Substitutions in a minibinder against a putative thioesterase domain

The target is a putative thioesterase domain-containing protein from Zetaproteobacteria.

Target sequence: MQTYLHEHIPITAHFGIEVVSFQNSEIRLRAPLAANINHRDTAFGGSISSIGIMAGWSIIHFTLTRLGLASRIVIQHSSTSYTAPGDADFDAVATLPDAQQWERFCAMIKRKGRARITLPSTIIIGDRVIAKHEGVFVAILNDRL

Starting minibinder: SRLEEEMKARIKILYKKIKKENPGLTQEEMADKIMDEMEDEYFDEDDDFLNEEDEKLFFLIHDLVKEYVKENQ

A model of the two together, with the target as the first chain:
């Protein structure tokens, strides 16, 4: 997964993004503070929003791929609320929605070739929330051949 | 709602017809065939499924079909 992100989305390698875990319908990414520092020695807001986007993108992409629904994933809307400064390495956590919402999303991809889903992600240092992200993603089914 | 009740009635009609013509379908296969007919009836070919109204209608139809097939097969 990490190698896939760095190869297909090269900016993730420049941010130093790592895949910490992907299990139990949850993905956790990590970025080092050192590569993402701002002029005040805290995490750059652009890096925070970017890892938030990548957590949502990654859980959709890798889950759909496992289900045989490999899709191009684009973000239609993105918002980030910054609630505390980032003073260490920081994680982004995204989870799949409830089973009914996820099943509906997959069903539309299967039948119509595309679907939209809104996913939150949370940016944290340890147990402390430093930002919250919300993304509206569009999945477009790749399998035409 | 009135639309919802009309869709439930139509699903029942389609289920009986498809089952008679196609004995031995799985729940998934039955749901897929009912969905083919319902989508033809409730959507135009040029509908944009990324708009909120079409999305909601699709999910409503999907849920009703899945529920009916689960309860009756």
């Amino acid at each position: 997964m990490q190698t896939y992100l760095h190869e297909h989305i090269p900016i993730t390698a420049h941010f130093g993004i790592e895949v910490v875990s992907f299990q139990n319908s949850e993905i956790r990414l990590r970025a080092p503070l050192a590569a993402n520092i701002n002029h005040r020695d805290t995490a750059f807001g652009g890096s925070i929003s970017s890892i938030g986007i990548m957590a949502g993108w990654s859980i959709i992409h890798f889950t759909l791929t496992r289900l045989g629904l490999a899709s191009r994933i684009v973000i239609q809307h993105s918002s980030t609320s910054y609630t505390a400064p980032g003073d260490a390495d920081f994680d982004a956590v995204a989870t799949l929605p409830d089973a009914q919402q996820w099943e509906r999303f997959c069903a539309m991809i299967k039948r119509k070739g595309r679907a939209r889903i809104t996913l939150p992600s949370t940016i944290i240092i340890g147990d402390r929330v430093i930002a919250k992200h919300e993304g509206v993603f569009v999945a477009i089914l790749n399998d035409r051949l | 709602s009135r639309l919802e009740e009309e869709m439930k009635a139509r699903i029942k009609i389609l289920y009986k017809k498809i089952k008679k013509e196609n004995p031995g379908l799985t729940q998934e296969e039955m749901a897929d065939k009912i969905m083919d007919e319902m989508e033809d009836e409730y959507f135009d070919e040029d509908d944009d499924f990324l708009n909120e109204e079409d999305e909601k209608l699709f999910f409503l139809i999907h849920d009703l079909v899945k529920e009916y097939v689960k309860e009756n097969q």

The structures and binding effects described here are model predictions, so experiments might show something different.

The first step is F49P, and by the model the variant is more likely to bind. In a binder loop, Phe49 lies against the target's Met108 and Lys112. Proline sits against Lys112 and Arg114 instead, and the binder's neighboring Leu50 gains contact with target Arg116, although binder Glu39 stops packing on Lys112. Proline restricts the backbone, so it may hold the loop in a shape that suits the target's strand residues. This variant becomes the parent.

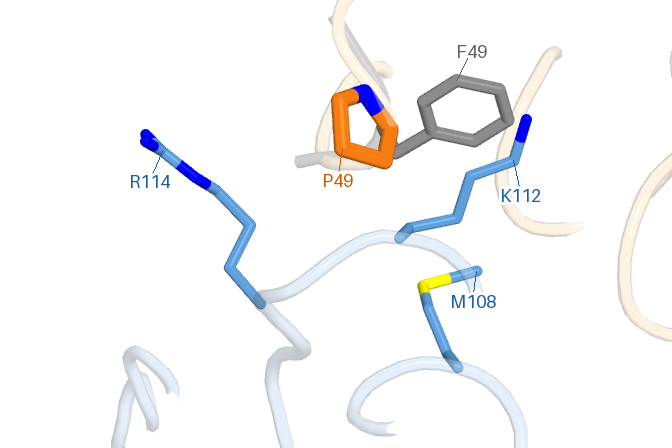
F49P beside target Met108, Lys112 and Arg114, with the old side chain in gray, the new one in orange and the target's residues in blue. Dashes in these pictures mark polar contacts in a single prediction; the text goes by what most predictions agree on, which may be fewer bonds.

The next step, F59Y in the binder's third helix, leaves the predicted chance of binding about the same. Tyrosine rests on the target's Arg104 and Met108 just as phenylalanine does, and a salt bridge appears between binder Asp48 and target Arg114. The added hydroxyl seems to be tolerated without contributing much. The parent keeps Phe59.

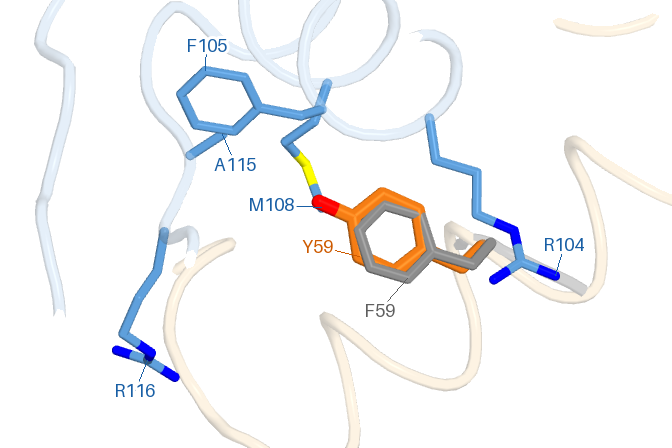
F59Y with target Arg104, Phe105, Met108, Ala115 and Arg116.

With E39Y, E55Y and D63Q together, the model finds the design far less likely to bind. In the parent, all three acidic residues form salt bridges to the target: Glu39 with Arg111 and Lys112, Glu55 with Arg116, and Asp63 with Arg104. The variant cannot be placed reliably, so its contacts are unknown. Removing so much negative charge opposite a basic surface is a plausible cause, but the cost cannot be divided among the substitutions.

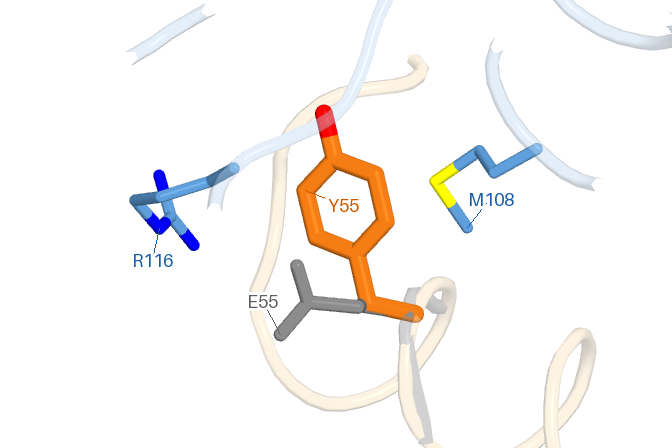
E55Y near target Met108 and Arg116, with the variant laid onto the parent's pose.

Combining D54N, F59Y and H62Y, all in the third helix, makes binding more likely in the model. Binder position 54 has no lasting contact with the target either way, and Tyr59 again lies on the target's Arg104 and Met108. Tyr62 keeps the histidine's hydrogen bond to target Glu103 and its packing on Glu103 and Ala107, and also reaches Arg104. Elsewhere, binder Glu39 regains its packing on Lys112 and binder Asp48 pairs with Arg114, while binder Lys66 stops packing on Glu103. The broader ring at 62 may help, but the gain belongs to the set. All three substitutions pass into the new parent.

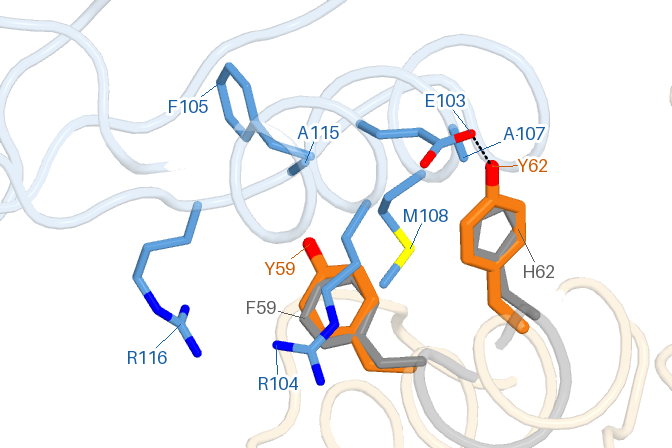
H62Y and F59Y with target Glu103, Arg104, Phe105, Ala107, Met108, Ala115 and Arg116.

F58Y gives a design that is less likely to bind, by the model. The binder's Phe58 nestles among Ala107, Met108, Arg111 and Lys112 on the target helix, whereas tyrosine holds only Met108 and Lys112. Binder Glu39 and Tyr62 also lose their packing on target Lys112 and Glu103, respectively. A ring surrounded by methyl and methylene groups may have neither room nor a partner for a hydroxyl. Phe58 stays.

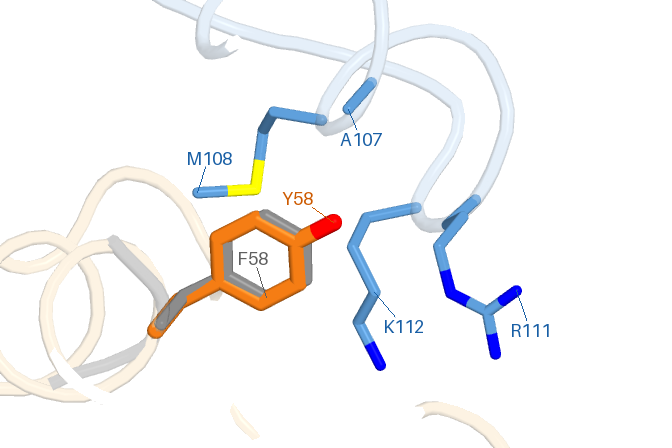
F58Y with target Ala107, Met108, Arg111 and Lys112.

The following step, Y62M, lowers the predicted likelihood of binding. The parent's Tyr62 spans the target's Glu103, Arg104 and Ala107 and hydrogen-bonds to Glu103. Methionine touches only Arg104, and the bridge from binder Asp48 to target Arg114 disappears. A flexible side chain with no hydrogen-bond donor appears to be a poor replacement for a polar ring.

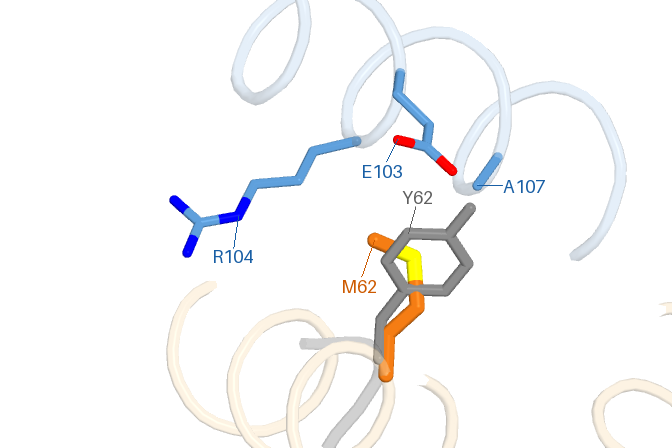
Y62M with target Glu103, Arg104 and Ala107.

With Y62V at the same position, the model judges the design less likely to bind than the parent. Valine meets the target's Ala107 but gives up Glu103 and Arg104. It is short and, like methionine, cannot donate a hydrogen bond, which suggests that hydrophobic character alone is not enough here. The parent retains Tyr62.

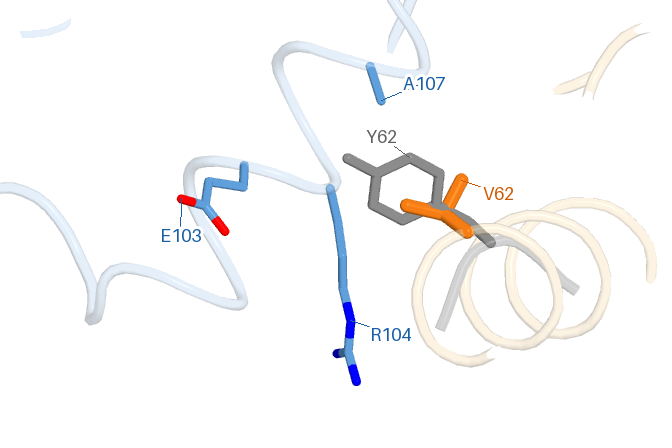
Y62V with target Glu103, Arg104 and Ala107.

D32E, M35R and E39Y, in the binder's second helix, together make predicted binding far less likely. The parent's residues all converge on target Arg111, Asp32 through a salt bridge, Met35 through packing and Glu39 through both. In the variant, Glu32 and Arg35 have no stable contact, and Tyr39 leans on Arg111 but cannot replace the bridges to it and to Lys112. Binder Phe58 also slips off Lys112, and binder Tyr62 loses its hydrogen bond to Glu103. New links from binder Asp40 to Arg111 and from binder Asp63 to target Gln100 do not compensate. The likely trouble is that the set dismantles an acidic cradle around the target's arginine and puts a positive charge beside it.

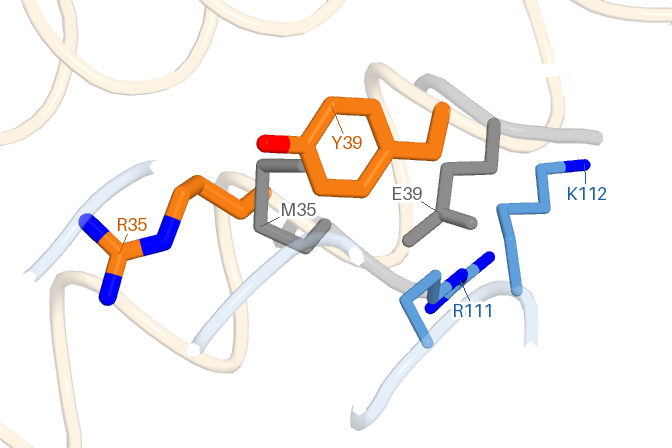
E39Y and M35R with target Arg111 and Lys112.

The next step joins E28K, D32E and E39K, and the design is much less likely to bind in the model. Binder Glu28 only grazes target Lys110, and lysine there makes no regular contact. Glu32 trades the aspartate's salt bridge with target Arg111 for one with Lys110, plus a backbone hydrogen bond to Arg111. Lys39 still lies along the target's Arg111 and Lys112, but without the salt bridges, and binder Tyr62 loses its hydrogen bond to Glu103. Turning acids into bases opposite a positive patch probably explains the drop, though no substitution is isolated. Side chains can keep touching while their charges clash.

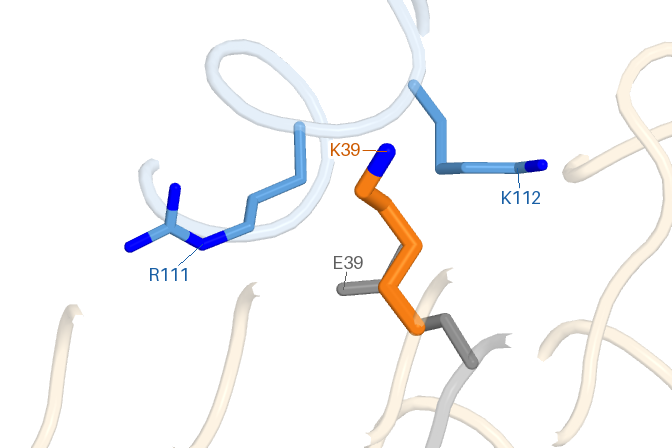
E39K with target Arg111 and Lys112.

After N22D, I34V and Y62Q, the modelled chance of binding falls sharply. Neither Asn22, in a binder loop, nor Ile34, in the second helix, has a consistent contact with the target, while Tyr62 covers the target's Glu103, Arg104 and Ala107. The model finds no dependable arrangement for the new complex. Glutamine can donate a hydrogen bond but lacks a ring, which may matter, although the other two substitutions could also disturb the binder's own fold.

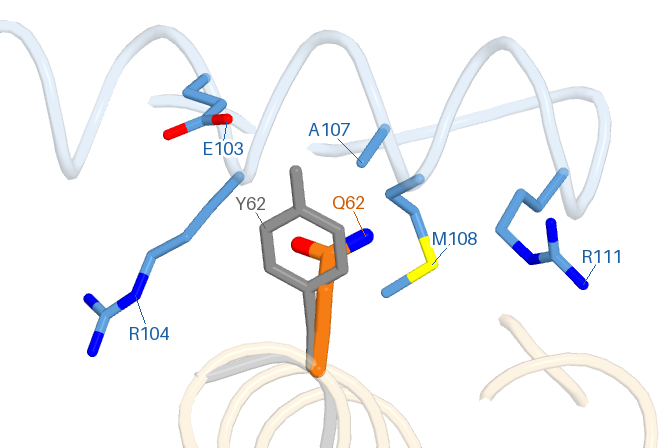
Y62Q near target Glu103, Arg104, Ala107, Met108 and Arg111, with the variant superimposed on the parent's pose.

L3I, I11V and E52P together yield a design about as likely to bind as the parent, by the model. Binder positions 3 and 11 are in the first helix and 52 is near the start of the third, and none holds a contact with the target before or after. The first two swaps are conservative, and proline is often tolerated in a helix's opening turn, which may be why little changes. None is carried forward.

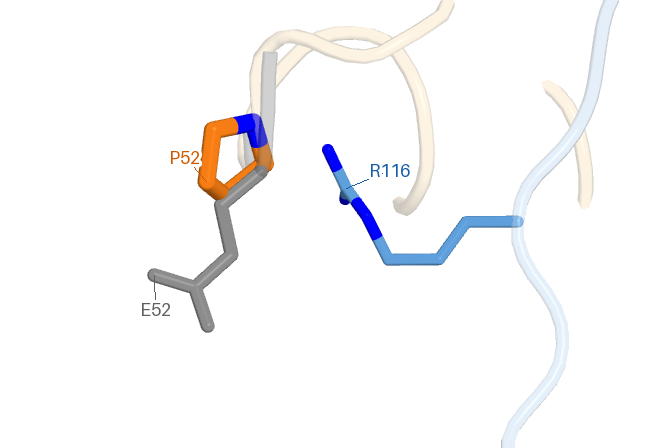
E52P with target Arg116.

Y59W leaves the design far less likely to bind, according to the model. Tryptophan contacts the target's Arg104 and Met108 as tyrosine does, and the only loss is the packing of binder Tyr62 on Arg104. The contacts do not account for so large a drop. Since phenylalanine and tyrosine perform alike here, one inference is that the site fits a single ring and the larger indole crowds its neighbors.

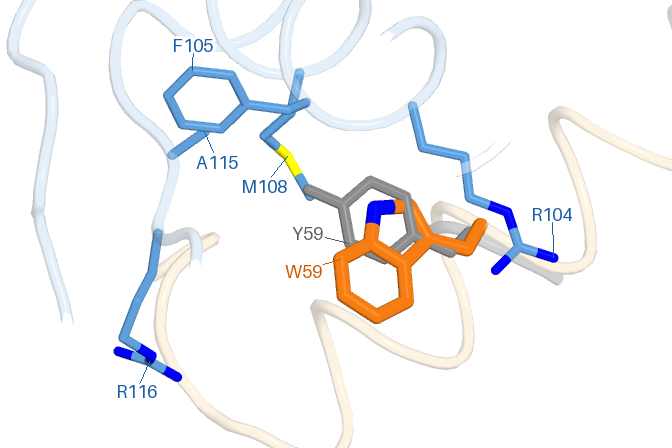
Y59W with target Arg104, Phe105, Met108, Ala115 and Arg116.

For E55R, the prediction is a much lower likelihood of binding. The parent's Glu55, in the third helix, forms a salt bridge with Arg116 on a target strand. With arginine in its place, no trustworthy pose emerges. Repulsion between the two arginines is the natural reading, and a need for an acid here would also fit the earlier set containing E55Y. Because this substitution comes alone, the loss can be assigned to position 55.

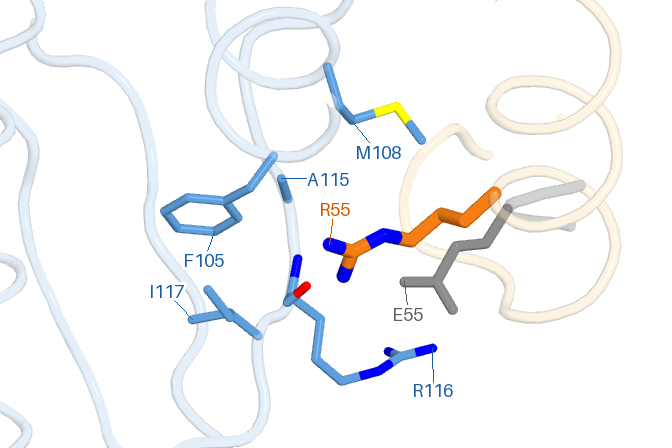
E55R near target Phe105, Met108, Ala115, Arg116 and Ile117, with the variant overlaid on the parent's pose.

P23G makes no real difference to how likely the design is to bind in the model. The position is in a binder loop, where neither proline nor glycine engages the target. Extra flexibility seems to matter little this far from the interface, and the parent keeps Pro23.

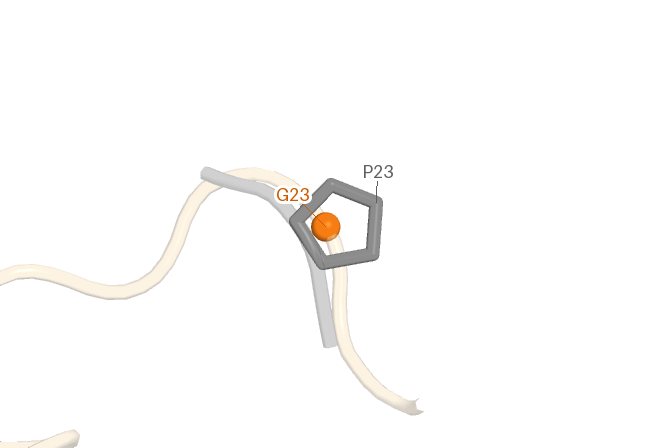
P23G, with no target residue close enough to be drawn.

By the model, E39A makes the design less likely to bind. The binder's Glu39 both packs against and forms salt bridges with the target's Arg111 and Lys112, while alanine merely brushes Lys112. Binder Asp32 picks up a bridge to target Lys110 and binder Phe43 settles on Lys112, but binder Tyr62 loses its hydrogen bond to Glu103. This single substitution supports what the earlier combinations suggest: the charge and reach of glutamate are useful at 39.

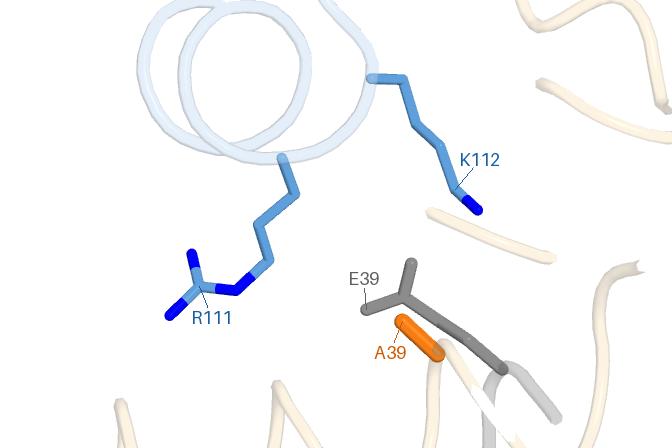
E39A with target Arg111 and Lys112.

Y62H restores the starting residue, and predicted binding is about as likely as before. Histidine keeps the hydrogen bond to target Glu103 and the packing on Glu103 and Ala107. It lets go of Arg104, while binder Lys66 regains its packing on Glu103. A ring that can donate a hydrogen bond thus seems to be what the position needs. The result also cautions against crediting H62Y alone for the earlier gain with D54N and F59Y. The parent is unchanged.

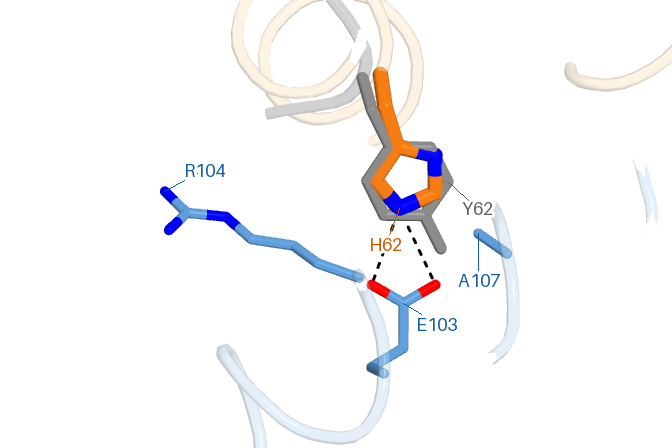
Y62H with target Glu103, Arg104 and Ala107.

Bringing together E39D, P49G and Y62K makes the design far less likely to bind, by the model. In the parent, Glu39 bridges to the target's Arg111 and Lys112, Pro49 now lies against its Met108, Lys112 and Arg114, and Tyr62 bonds to its Glu103. The variant's position on the target is too uncertain to read contacts from. Aspartate shortens the acid's reach, glycine loosens the loop, and lysine replaces a ring with a positive chain near target Arg104. Any of these could contribute.

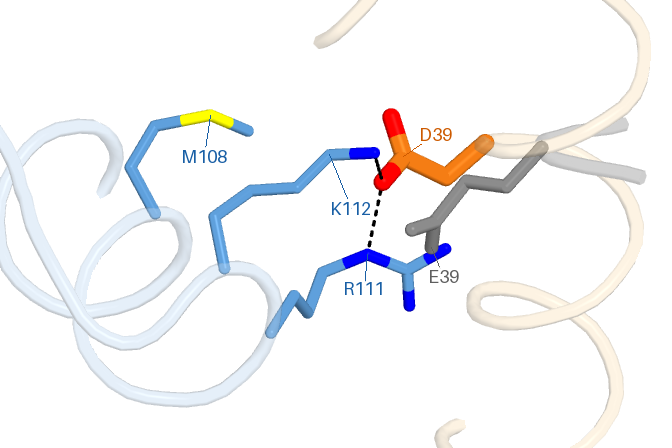
E39D near target Met108, Arg111 and Lys112, with the variant placed in the parent's pose.

The best design overall is therefore the standing parent, carrying F49P, D54N, F59Y and H62Y. The model places it on the target with confidence and finds it far more likely to bind than the starting design.

Final minibinder: SRLEEEMKARIKILYKKIKKENPGLTQEEMADKIMDEMEDEYFDEDDDPLNEENEKLFYLIYDLVKEYVKENQ

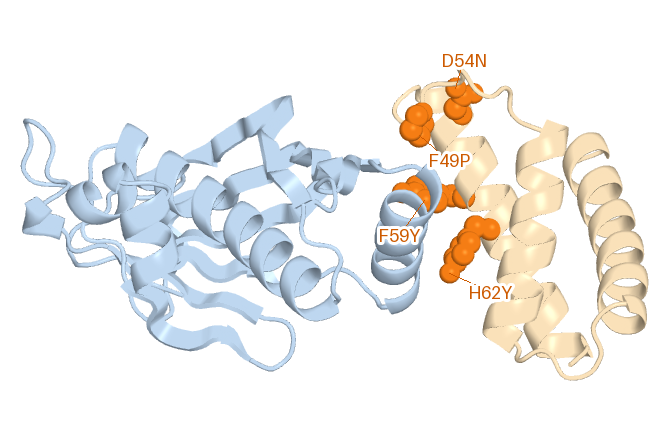
The whole final complex, with the target in pale blue, the binder in pale orange and the side chains that differ from the start as orange spheres.

Against this target, the predictions favor acidic side chains arranged around a closely fitted aromatic center. Binder Glu39, facing the target's Arg111 and Lys112, and Glu55, facing its Arg116, have the most direct support. Binder Asp32 and Asp36 also pair with Arg111, Asp48 with Arg114 and Asp63 with Arg104, while Met35 packs on Arg111 and Lys66 pairs with the acidic Glu103. None of these supporting positions is tested alone.

In the center, the predictions favor phenylalanine at binder position 58, among the target's Ala107, Met108, Arg111 and Lys112. Position 59 takes phenylalanine or tyrosine over target Arg104 and Met108, and position 62 takes tyrosine or histidine, rings that can hydrogen-bond to target Glu103. In the binder loop, proline is preferred to phenylalanine at 49, beside Leu50, which rests on the target's Arg114, Ala115 and Val138 and makes a backbone hydrogen bond to Arg116.

The predictions argue against removing or reversing the negative charges that face the basic patch, adding a hydroxyl at binder position 58, enlarging the ring at 59 to tryptophan, or giving up the polar ring at 62.